How can an antibody grip a surface where greasy side chains lie among acidic groups and loops rich in proline and glycine? Burying the greasy parts usually pays, but each polar group that loses its water needs a new partner. This is the problem posed by our target, a PH domain-containing protein from Curtobacterium.

Target sequence: MGDHSTPLLKKVATYLADHENSGAADIIPGYAPPTSSRPSRRIEVGGRLTLTPEVIWFHAHPLNFARSDFGIPVEEIARLDDVSSGLRKKVRITLRSGIEPTFLMWGIPRFIEAVERARSAL

Starting antibody Fv: VH: QVQLVQSGAEVKKPGASVKVSCRASGYRVRYFATSWVRQAPGQGLEWMGWIHHFIGKKDYSQKLQGRVTMTTDTSTNTVYMELRTLQSDDTAVYYCARSGGLTKNLENVGPLSVWGQGTTVTVSS VL: DVVMTQSPLSLPVTLGQPASISCRSSQSLLDSNGYNYLNWFQQGPGQSPRRLIYKASNRDSGVPDRFSGSGSGTDFTLKISRVEAEDVGVYYCMQDLDSRVTFGGGTKVEIK

Predicted structure:
């Protein structure tokens, strides 16, 4: 049965694919480095995060050439960290597996608070 | 540490059914597809199918369609595979394996990243 | 269904020498995002399969760097740069492009 809950928060976000975090493909069926002739040093995929009570869904913008959608189960989240560097506002979501999907977004404190509230309600 | 532990070996007569369990630790089966793969003695790997509880979907190999059922018990974090109407050529080691996580596009089940230890099923008259 | 063809079926190798295993698919495994849905597995004698490579070229955690995968579309290769005794076993390619997974027939690697 899929997640049918009312969204708790929606947020424009950019997913930062990382060659060094290659194990993420198992848990988050999003991005690993493509094996085609396309350049792939770092893949940034613009989209939207939708927080529901059980899952954070990432929906890539329709205009992205590397379009991919995936979900992060809230109960699999071990911690969230603001890892911003200068003007690049970044949140890192560390999963119990050790995989660290990372997103660019505005309003990280509110996002973290909403996710933490959802985690504690489980 | 991610681990899949399967139920013990079984000996069955033709026409019977077998139900193999696959209990996961280190992750929740609710959010991942679980595939089943079998291997007859001296033979290669044969994919049987998968089930994904959260998305509510499953797919079975055409060869086994109608004889196989896969189910999930989220309370015990266990996936089951039942194969009915057993024949001698169903003698094999049966493996469960973790497949892909949550995705909107169900066409990409994902690789078989973690495997159970295998369950030997022997069908003999 | 996608047919996966491996060659050679048997590959006797000398310790310390390179080995190369070929896998071909009956249709392209490359999606519109640039991913090739081709995986390599290793099965030692009496053991469960172990994933080595996913998405054609990405080594799984804990896999030695002497293993490398390459290729795109329909033609893929697994290479072992220097074969060690522990590398004996059967190697399988597998496609997971869509919901119906298929394996290659296997390549048995053994020490001469």
């Amino acid at each position: 049965m899929g997640d049918h809950s009312t969204p708790l928060l929606k947020k424009v976000a950019t997913y930062l694919a990382d060659h060094e975090n290659s194990g993420a493909a198992d848990i988050i069926p999003g991005y690993a480095p493509p094996t085609s002739s396309r350049p792939s040093r770092r893949i940034e995929v613009g989209g939207r995060l939708t927080l529901t009570p059980e899952v954070i869904w990432f929906h890539a913008h329709p205009l992205n050439f590397a379009r991919s959608d995936f979900g992060i189960p809230v109960e699999e989240i071990a911690r969230l960290d603001d890892v911003s560097s200068g003007l690049r506002k970044k949140v890192r979501i560390t999963l119990r597996s050790g995989i660290e999907p990372t997103f660019l977004m505005w309003g990280i404190p509110r996002f973290i608070e909403a996710v933490e509230r959802a985690r504690s309600a489980l | 540490q991610v681990q899949l532990v399967q139920s013990g070996a079984e000996v069955k007569k033709p026409g019977a059914s077998v139900k193999v369990s696959c209990r996961a630790s280190g992750y929740r089966v609710r959010y991942f597809a679980t595939s089943w793969v079998r291997q007859a003695p001296g033979q290669g790997l044969e994919w049987m199918g998968w089930i994904h509880h959260f998305i509510g979907k499953k797919d079975y190999s055409q060869k086994l369609q109608g004889r196989v059922t896969m189910t999930t018990d989220t309370s015990t974090n266990t996936v089951y595979m039942e194969l009915r109407t057993l024949q001698s050529d169903d003698t094999a080691v049966y493996y469960c394996a973790r497949s892909g996580g949550l995705t909107k596009n169900l066409e990409n089940v994902g690789p078989l990243s973690v495997w159970g230890q295998g369950t030997t099923v022997t069908v003999s008259s | 269904d996608v047919v996966m063809t491996q060659s050679p079926l048997s590959l006797p190798v000398t310790l310390g020498q390179p080995a190369s295993i070929s896998c071909r698919s009956s249709q392209s495994l490359l999606d519109s995002n640039g991913y090739n849905y081709l995986n390599w597995f290793q099965q030692g004698p009496g053991q469960s399969p172990r994933r080595l490579i996913y998405k054609a070229s990405n080594r799984d955690s804990g896999v030695p760097d002497r293993f490398s995968g390459s290729g795109s579309g329909t033609d893929f290769t697994l290479k072992i740069s220097r074969v060690e005794a522990e590398d004996v076993g059967v190697y399988y390619c597998m496609q997971d492009l869509d919901s119906r997974v298929t394996f290659g027939g296997g390549t048995k690697v053994e020490i001469k």

Every structure here, and the effect of every mutation, is inferred by computation rather than measured. Numbering runs sequentially along each chain. Binder residues are marked VH or VL, and each candidate is made from the best design so far, the incumbent.

## Candidate 1

Q: VH F32 grazes target I27, while VH G100 and VL S57 have no stable contact. Would you expect VH F32W, VH G100I and VL S57F to destabilise the complex?

A: No, it is likely stabilised, and this candidate becomes the incumbent. In a shifted pose, VH W32 rests against target D26 and I27, VL F57 meets target S36, and VL D31 gains a salt bridge to target R67. VH I100 has no lasting contact. The larger aromatic rings may cover more surface, but no single mutation can be credited.

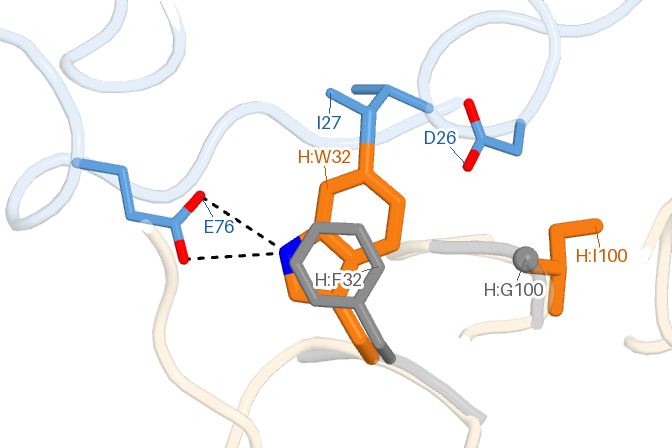
VH F32W and VH G100I near target D26, I27 and E76, with old side chains gray, new ones orange and target residues blue. Dashes in these pictures mark polar contacts in a single prediction; the text counts only contacts that most of the models share.

## Candidate 2

Q: VH L102, in CDR-H3, nestles against target V55, W57, G71 and P73, with a backbone hydrogen bond to that glycine. VH S113 hydrogen-bonds to target D26, and VL N58 brushes target A32. Do VH L102F, VH S113D and VL N58S make the binder stick better?

A: No, predicted binding is far worse, and no reliable pose emerges. Phenylalanine may fit the leucine's niche poorly, or aspartate may repel target D26.

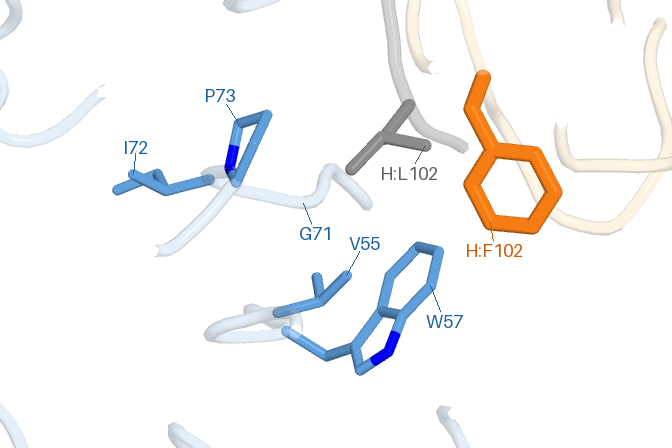
VH L102F laid onto the incumbent's pose, beside target V55, W57, G71 and P73.

## Candidate 3

Q: VH L102G alone removes the side chain lying on target V55, W57, G71 and P73. Has binding improved over the incumbent?

A: No, it is predicted to decline sharply, and the binder cannot be placed with confidence. Glycine can still form backbone hydrogen bonds, so the likely costs are lost hydrophobic burial and a floppier loop.

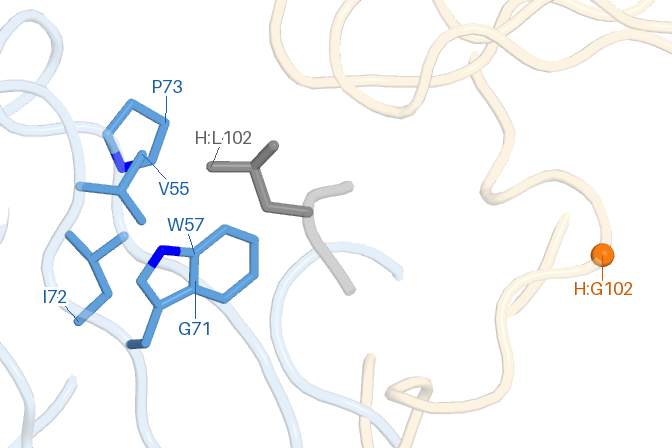
VH L102G laid onto the incumbent's pose, with target V55, W57, G71 and P73.

## Candidate 4

Q: In the incumbent, VH K104 of CDR-H3 leans on target W57. Does the VH K104F variant hold on as well as before?

A: Yes, about as well in the prediction, so the incumbent stays. The ring touches target M1, W57, H59 and D69, and VH V2 now meets target S97. These extra contacts bring no clear gain; perhaps lysine's hydrocarbon stem already supplies the useful packing.

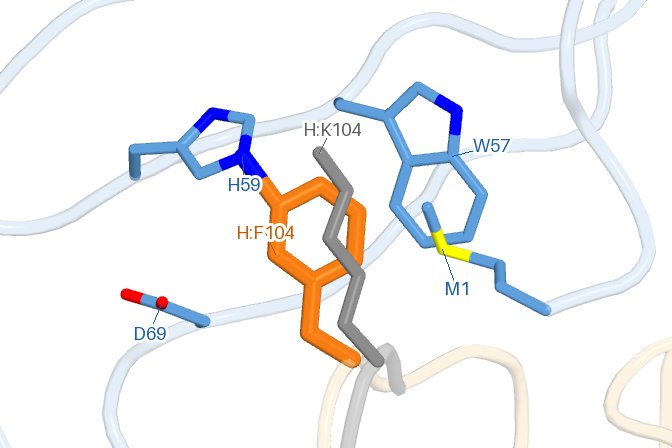
VH K104F among target M1, W57, H59 and D69.

## Candidate 5

Q: VH Y31, in CDR-H1, lies against target P73 and E75 and hydrogen-bonds to the latter. VH L102 covers the patch around target V55, while VL D60 has no steady partner. Would you expect VH Y31N, VH L102T and VL D60T to destabilise the complex?

A: Yes, it is likely destabilised severely, with no trustworthy pose. Both VH mutations put smaller, more polar groups beside target P73, which plausibly weakens the packing there.

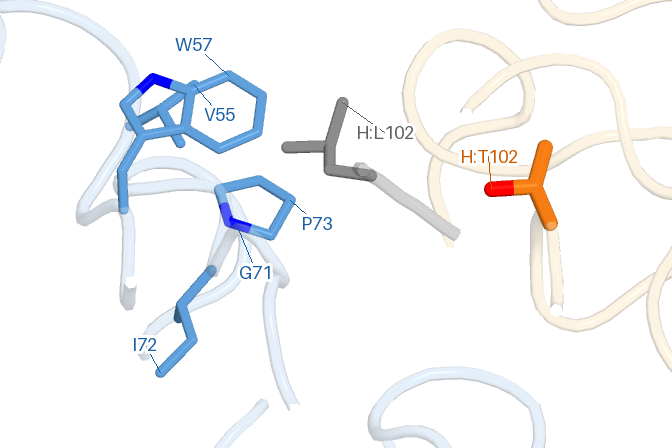
VH L102T overlaid on the incumbent's pose, near target V55, W57, G71 and P73.

## Candidate 6

Q: In CDR-H1, VH R28 forms a salt bridge with target E75 and a backbone hydrogen bond to target E76, while VH R30 pairs with target E54. VL G34 skims target P34 and T35. Do VH R28K, VH R30Y and VL G34W tighten the grip?

A: No, predicted binding is worse. The pose shifts, and VH K28 keeps its salt bridge but loses target E76. VH Y30 hardly reaches target E54, while VL W34 settles on target P34. The lost polar contacts may outweigh the new packing.

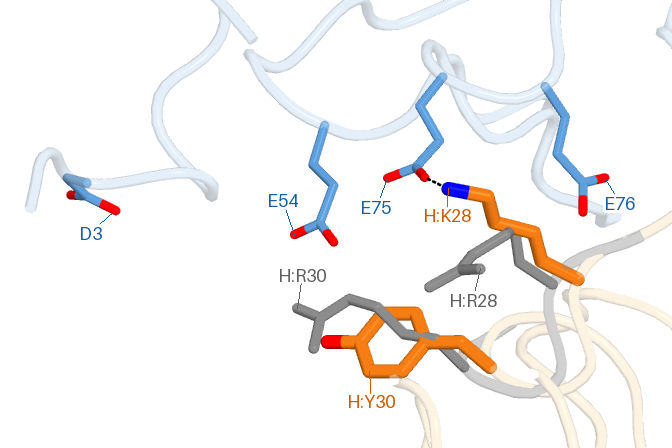
VH R28K and VH R30Y with target D3, E54, E75 and E76.

## Candidate 7

Q: VH S113, at the end of CDR-H3, hydrogen-bonds to target D26. Compared with the incumbent, does VH S113G improve binding?

A: No, computed binding is on a par, and the mutation is not kept. Glycine only brushes target D26, while VH K104 gains contact with target D69. The serine's hydrogen bond appears dispensable.

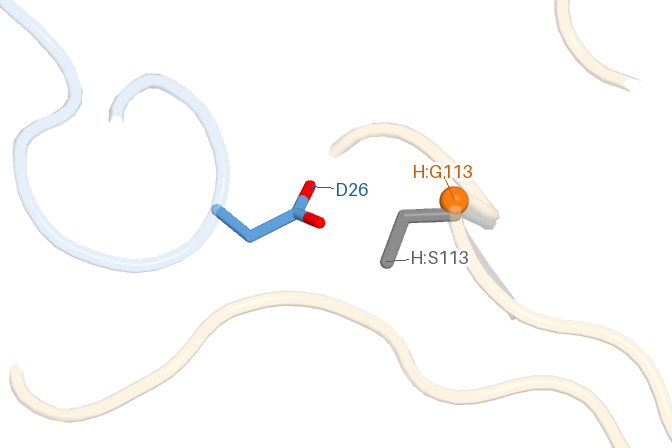
VH S113G beside target D26.

## Candidate 8

Q: Target D26 receives a salt bridge from VH R98 and a hydrogen bond from VH S113, and VL G34 grazes target P34 and T35. With VH R98F, VH S113I and VL G34P, does the binder hold on as well?

A: No, it is predicted to hold far less well, and its pose is uncertain. Since the serine can be spared, suspicion falls on the lost salt bridge, on greasy groups crowding an acid, or on proline distorting CDR-L1.

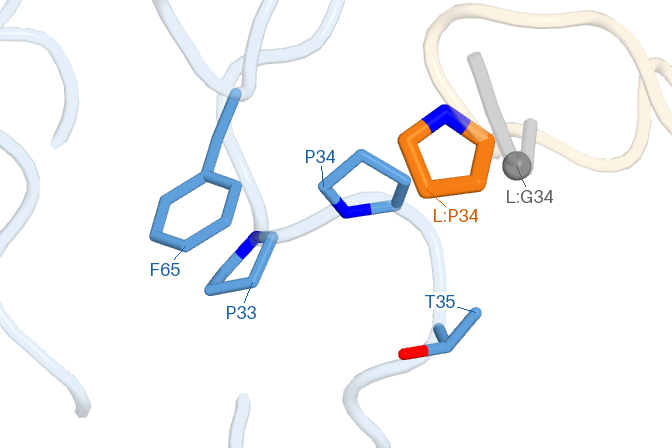
VL G34P laid onto the incumbent's pose, near target P33, P34, T35 and F65.

## Candidate 9

Q: VL G34T alone replaces the glycine that skims target P34 and T35. Would you expect it to destabilise the complex?

A: No, stability likely stays about the same, and the incumbent remains. Threonine just reaches target A66. VL K55 gains a hydrogen bond to the backbone of target P29, while VL F57 loses target S36, changes that may cancel out.

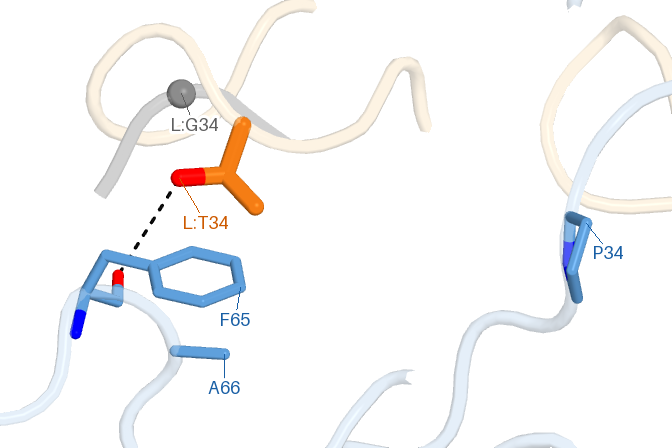
VL G34T with target P34, F65 and A66.

## Candidate 10

Q: VH G101, in CDR-H3, makes only glancing contact with target D26. Does VH G101N make the binder stick better?

A: No, modelled binding is much worse. Asparagine touches target I27 and hydrogen-bonds to its backbone, but the pose shifts and VL Y35 loses its hydrogen bond to the backbone of target A32. Glycine's small size or flexibility probably helps the loop seat properly, so a new local bond can come at a cost elsewhere.

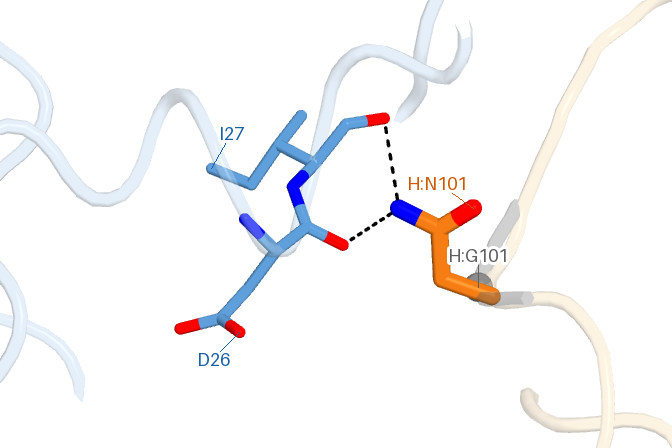
VH G101N beside target D26 and I27.

## Candidate 11

Q: VH F54, in CDR-H2, contacts target D3, E54 and V55, and VH L102 covers the adjoining hydrophobic patch. VL Y35 touches target G30, P34 and A66 and bonds to the backbone of target A32. Do VH F54L, VH L102M and VL Y35Q improve on the incumbent?

A: No, predicted binding declines steeply, leaving no dependable pose. Losing two aromatic rings may cost packing, and flexible methionine may not reproduce leucine's branched shape. These effects cannot be separated here.

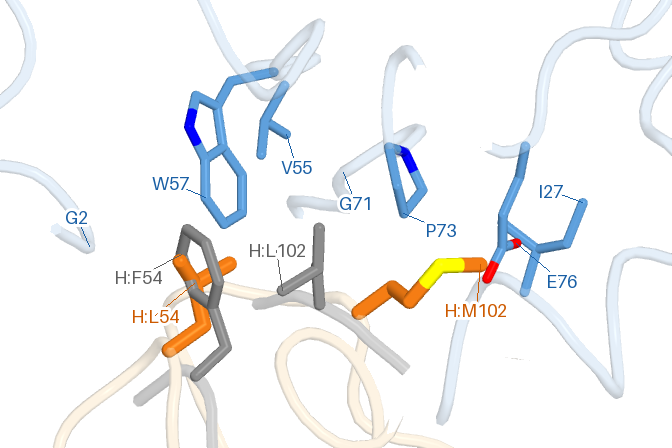
VH L102M and VH F54L with target residues including V55, W57, G71 and P73.

## Candidate 12

Q: VH Y31 engages target P73 and E75, VH S99 has no regular contact, and VL N33 brushes target F65 and R67. Does the variant with VH Y31N, VH S99Y and VL N33W keep its hold?

A: No, its expected hold is far weaker, and no convincing pose appears. Losing the tyrosine's packing and hydrogen bond could be responsible, as could crowding by either new aromatic side chain.

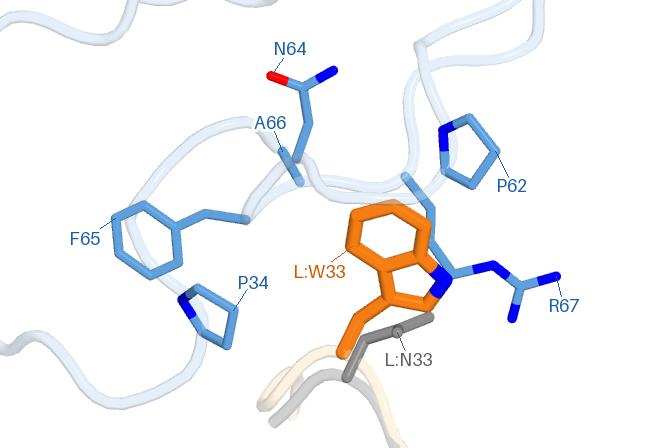
VL N33W overlaid on the incumbent's pose, near target P34, F65, A66 and R67.

## Candidate 13

Q: VH L102 sits on target V55, W57, G71 and P73, VL Y35 on the loop around target P34, and framework residue VL Y54 on target A25. Would you expect VH L102Q, VL Y35M and VL Y54V to destabilise the complex?

A: Yes, it is likely destabilised greatly. The binder adopts a different pose, where VH Q102 and VL V54 have no stable contacts and VL M35 merely grazes target R67. Altering several packing sites together probably removes support for the earlier arrangement.

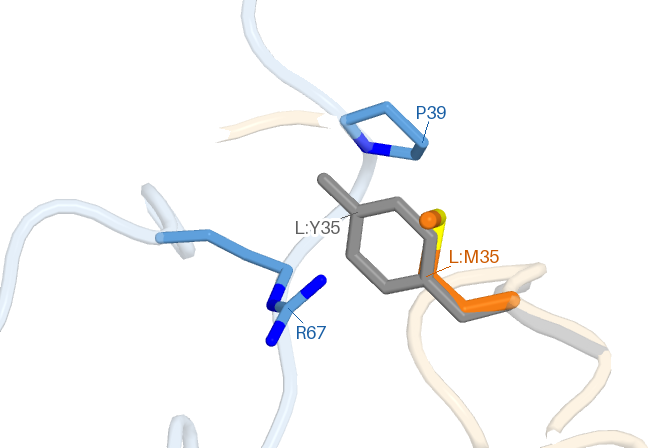
VL Y35M near target P39 and R67, with the incumbent laid onto the candidate's pose.

## Candidate 14

Q: VH G26, in CDR-H1, lightly touches target S97. Does VH G26L make the binder stick better?

A: Yes, predicted binding improves, and this candidate becomes the incumbent. VH L26 forms a hydrogen bond with target S97, backbone to backbone. Leucine may therefore help by restricting the loop's shape, since its side chain takes no part in that bond.

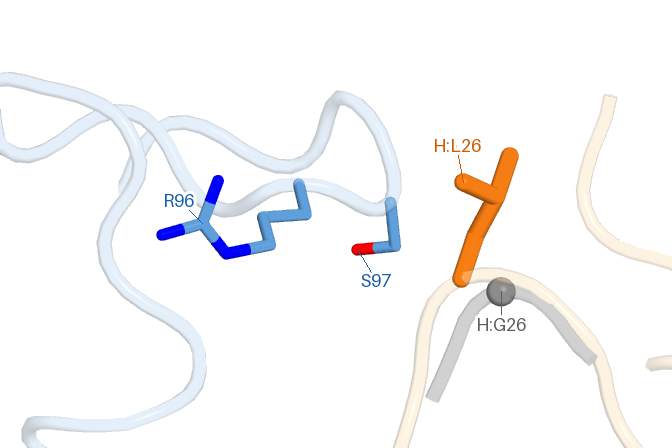
VH G26L beside target R96 and S97.

## What the target wants

Candidate 14 is the overall best, carrying VH G26L, VH F32W, VH G100I and VL S57F. It is predicted to bind far better than the start, with moderate confidence in the modelled interface.

Final sequence: VH: QVQLVQSGAEVKKPGASVKVSCRASLYRVRYWATSWVRQAPGQGLEWMGWIHHFIGKKDYSQKLQGRVTMTTDTSTNTVYMELRTLQSDDTAVYYCARSIGLTKNLENVGPLSVWGQGTTVTVSS VL: DVVMTQSPLSLPVTLGQPASISCRSSQSLLDSNGYNYLNWFQQGPGQSPRRLIYKAFNRDSGVPDRFSGSGSGTDFTLKISRVEAEDVGVYYCMQDLDSRVTFGGGTKVEIK

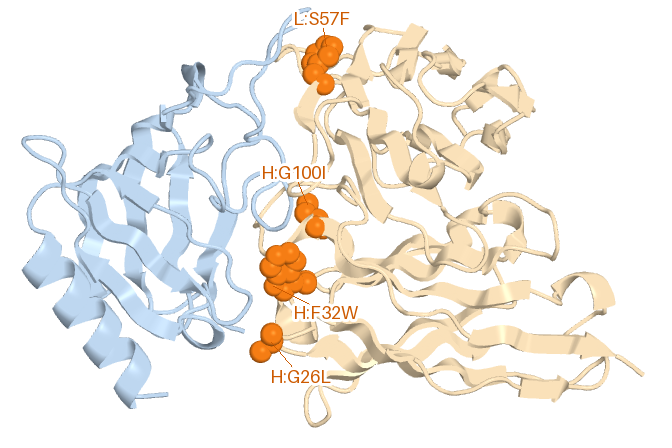
The final complex, with the target pale blue, the binder pale orange and side chains that differ from the start as orange spheres.

The predictions favor leucine at VH 102, covering target V55, W57 and P73 and bonding to the backbone of target G71, with glycine beside it at VH 101. Every candidate replacing that leucine fares far worse, although only the change to glycine is tested alone.

Around this centre, they favor arginines at VH 28, 30 and 98, facing target E75, E54 and D26 respectively, and aromatic rings at VH 31, 32 and 54 and VL 35, 54 and 57. That evidence comes from contacts and combined mutations, whereas leucine at VH 26 helps on its own. VH 104, VH 113 and VL 34 each tolerate the substitution tried singly.

The predictions argue against stripping the hydrophobic patch of its cover, enlarging VH G101 to asparagine and, less certainly, trading the salt-bridging arginines for aromatic rings.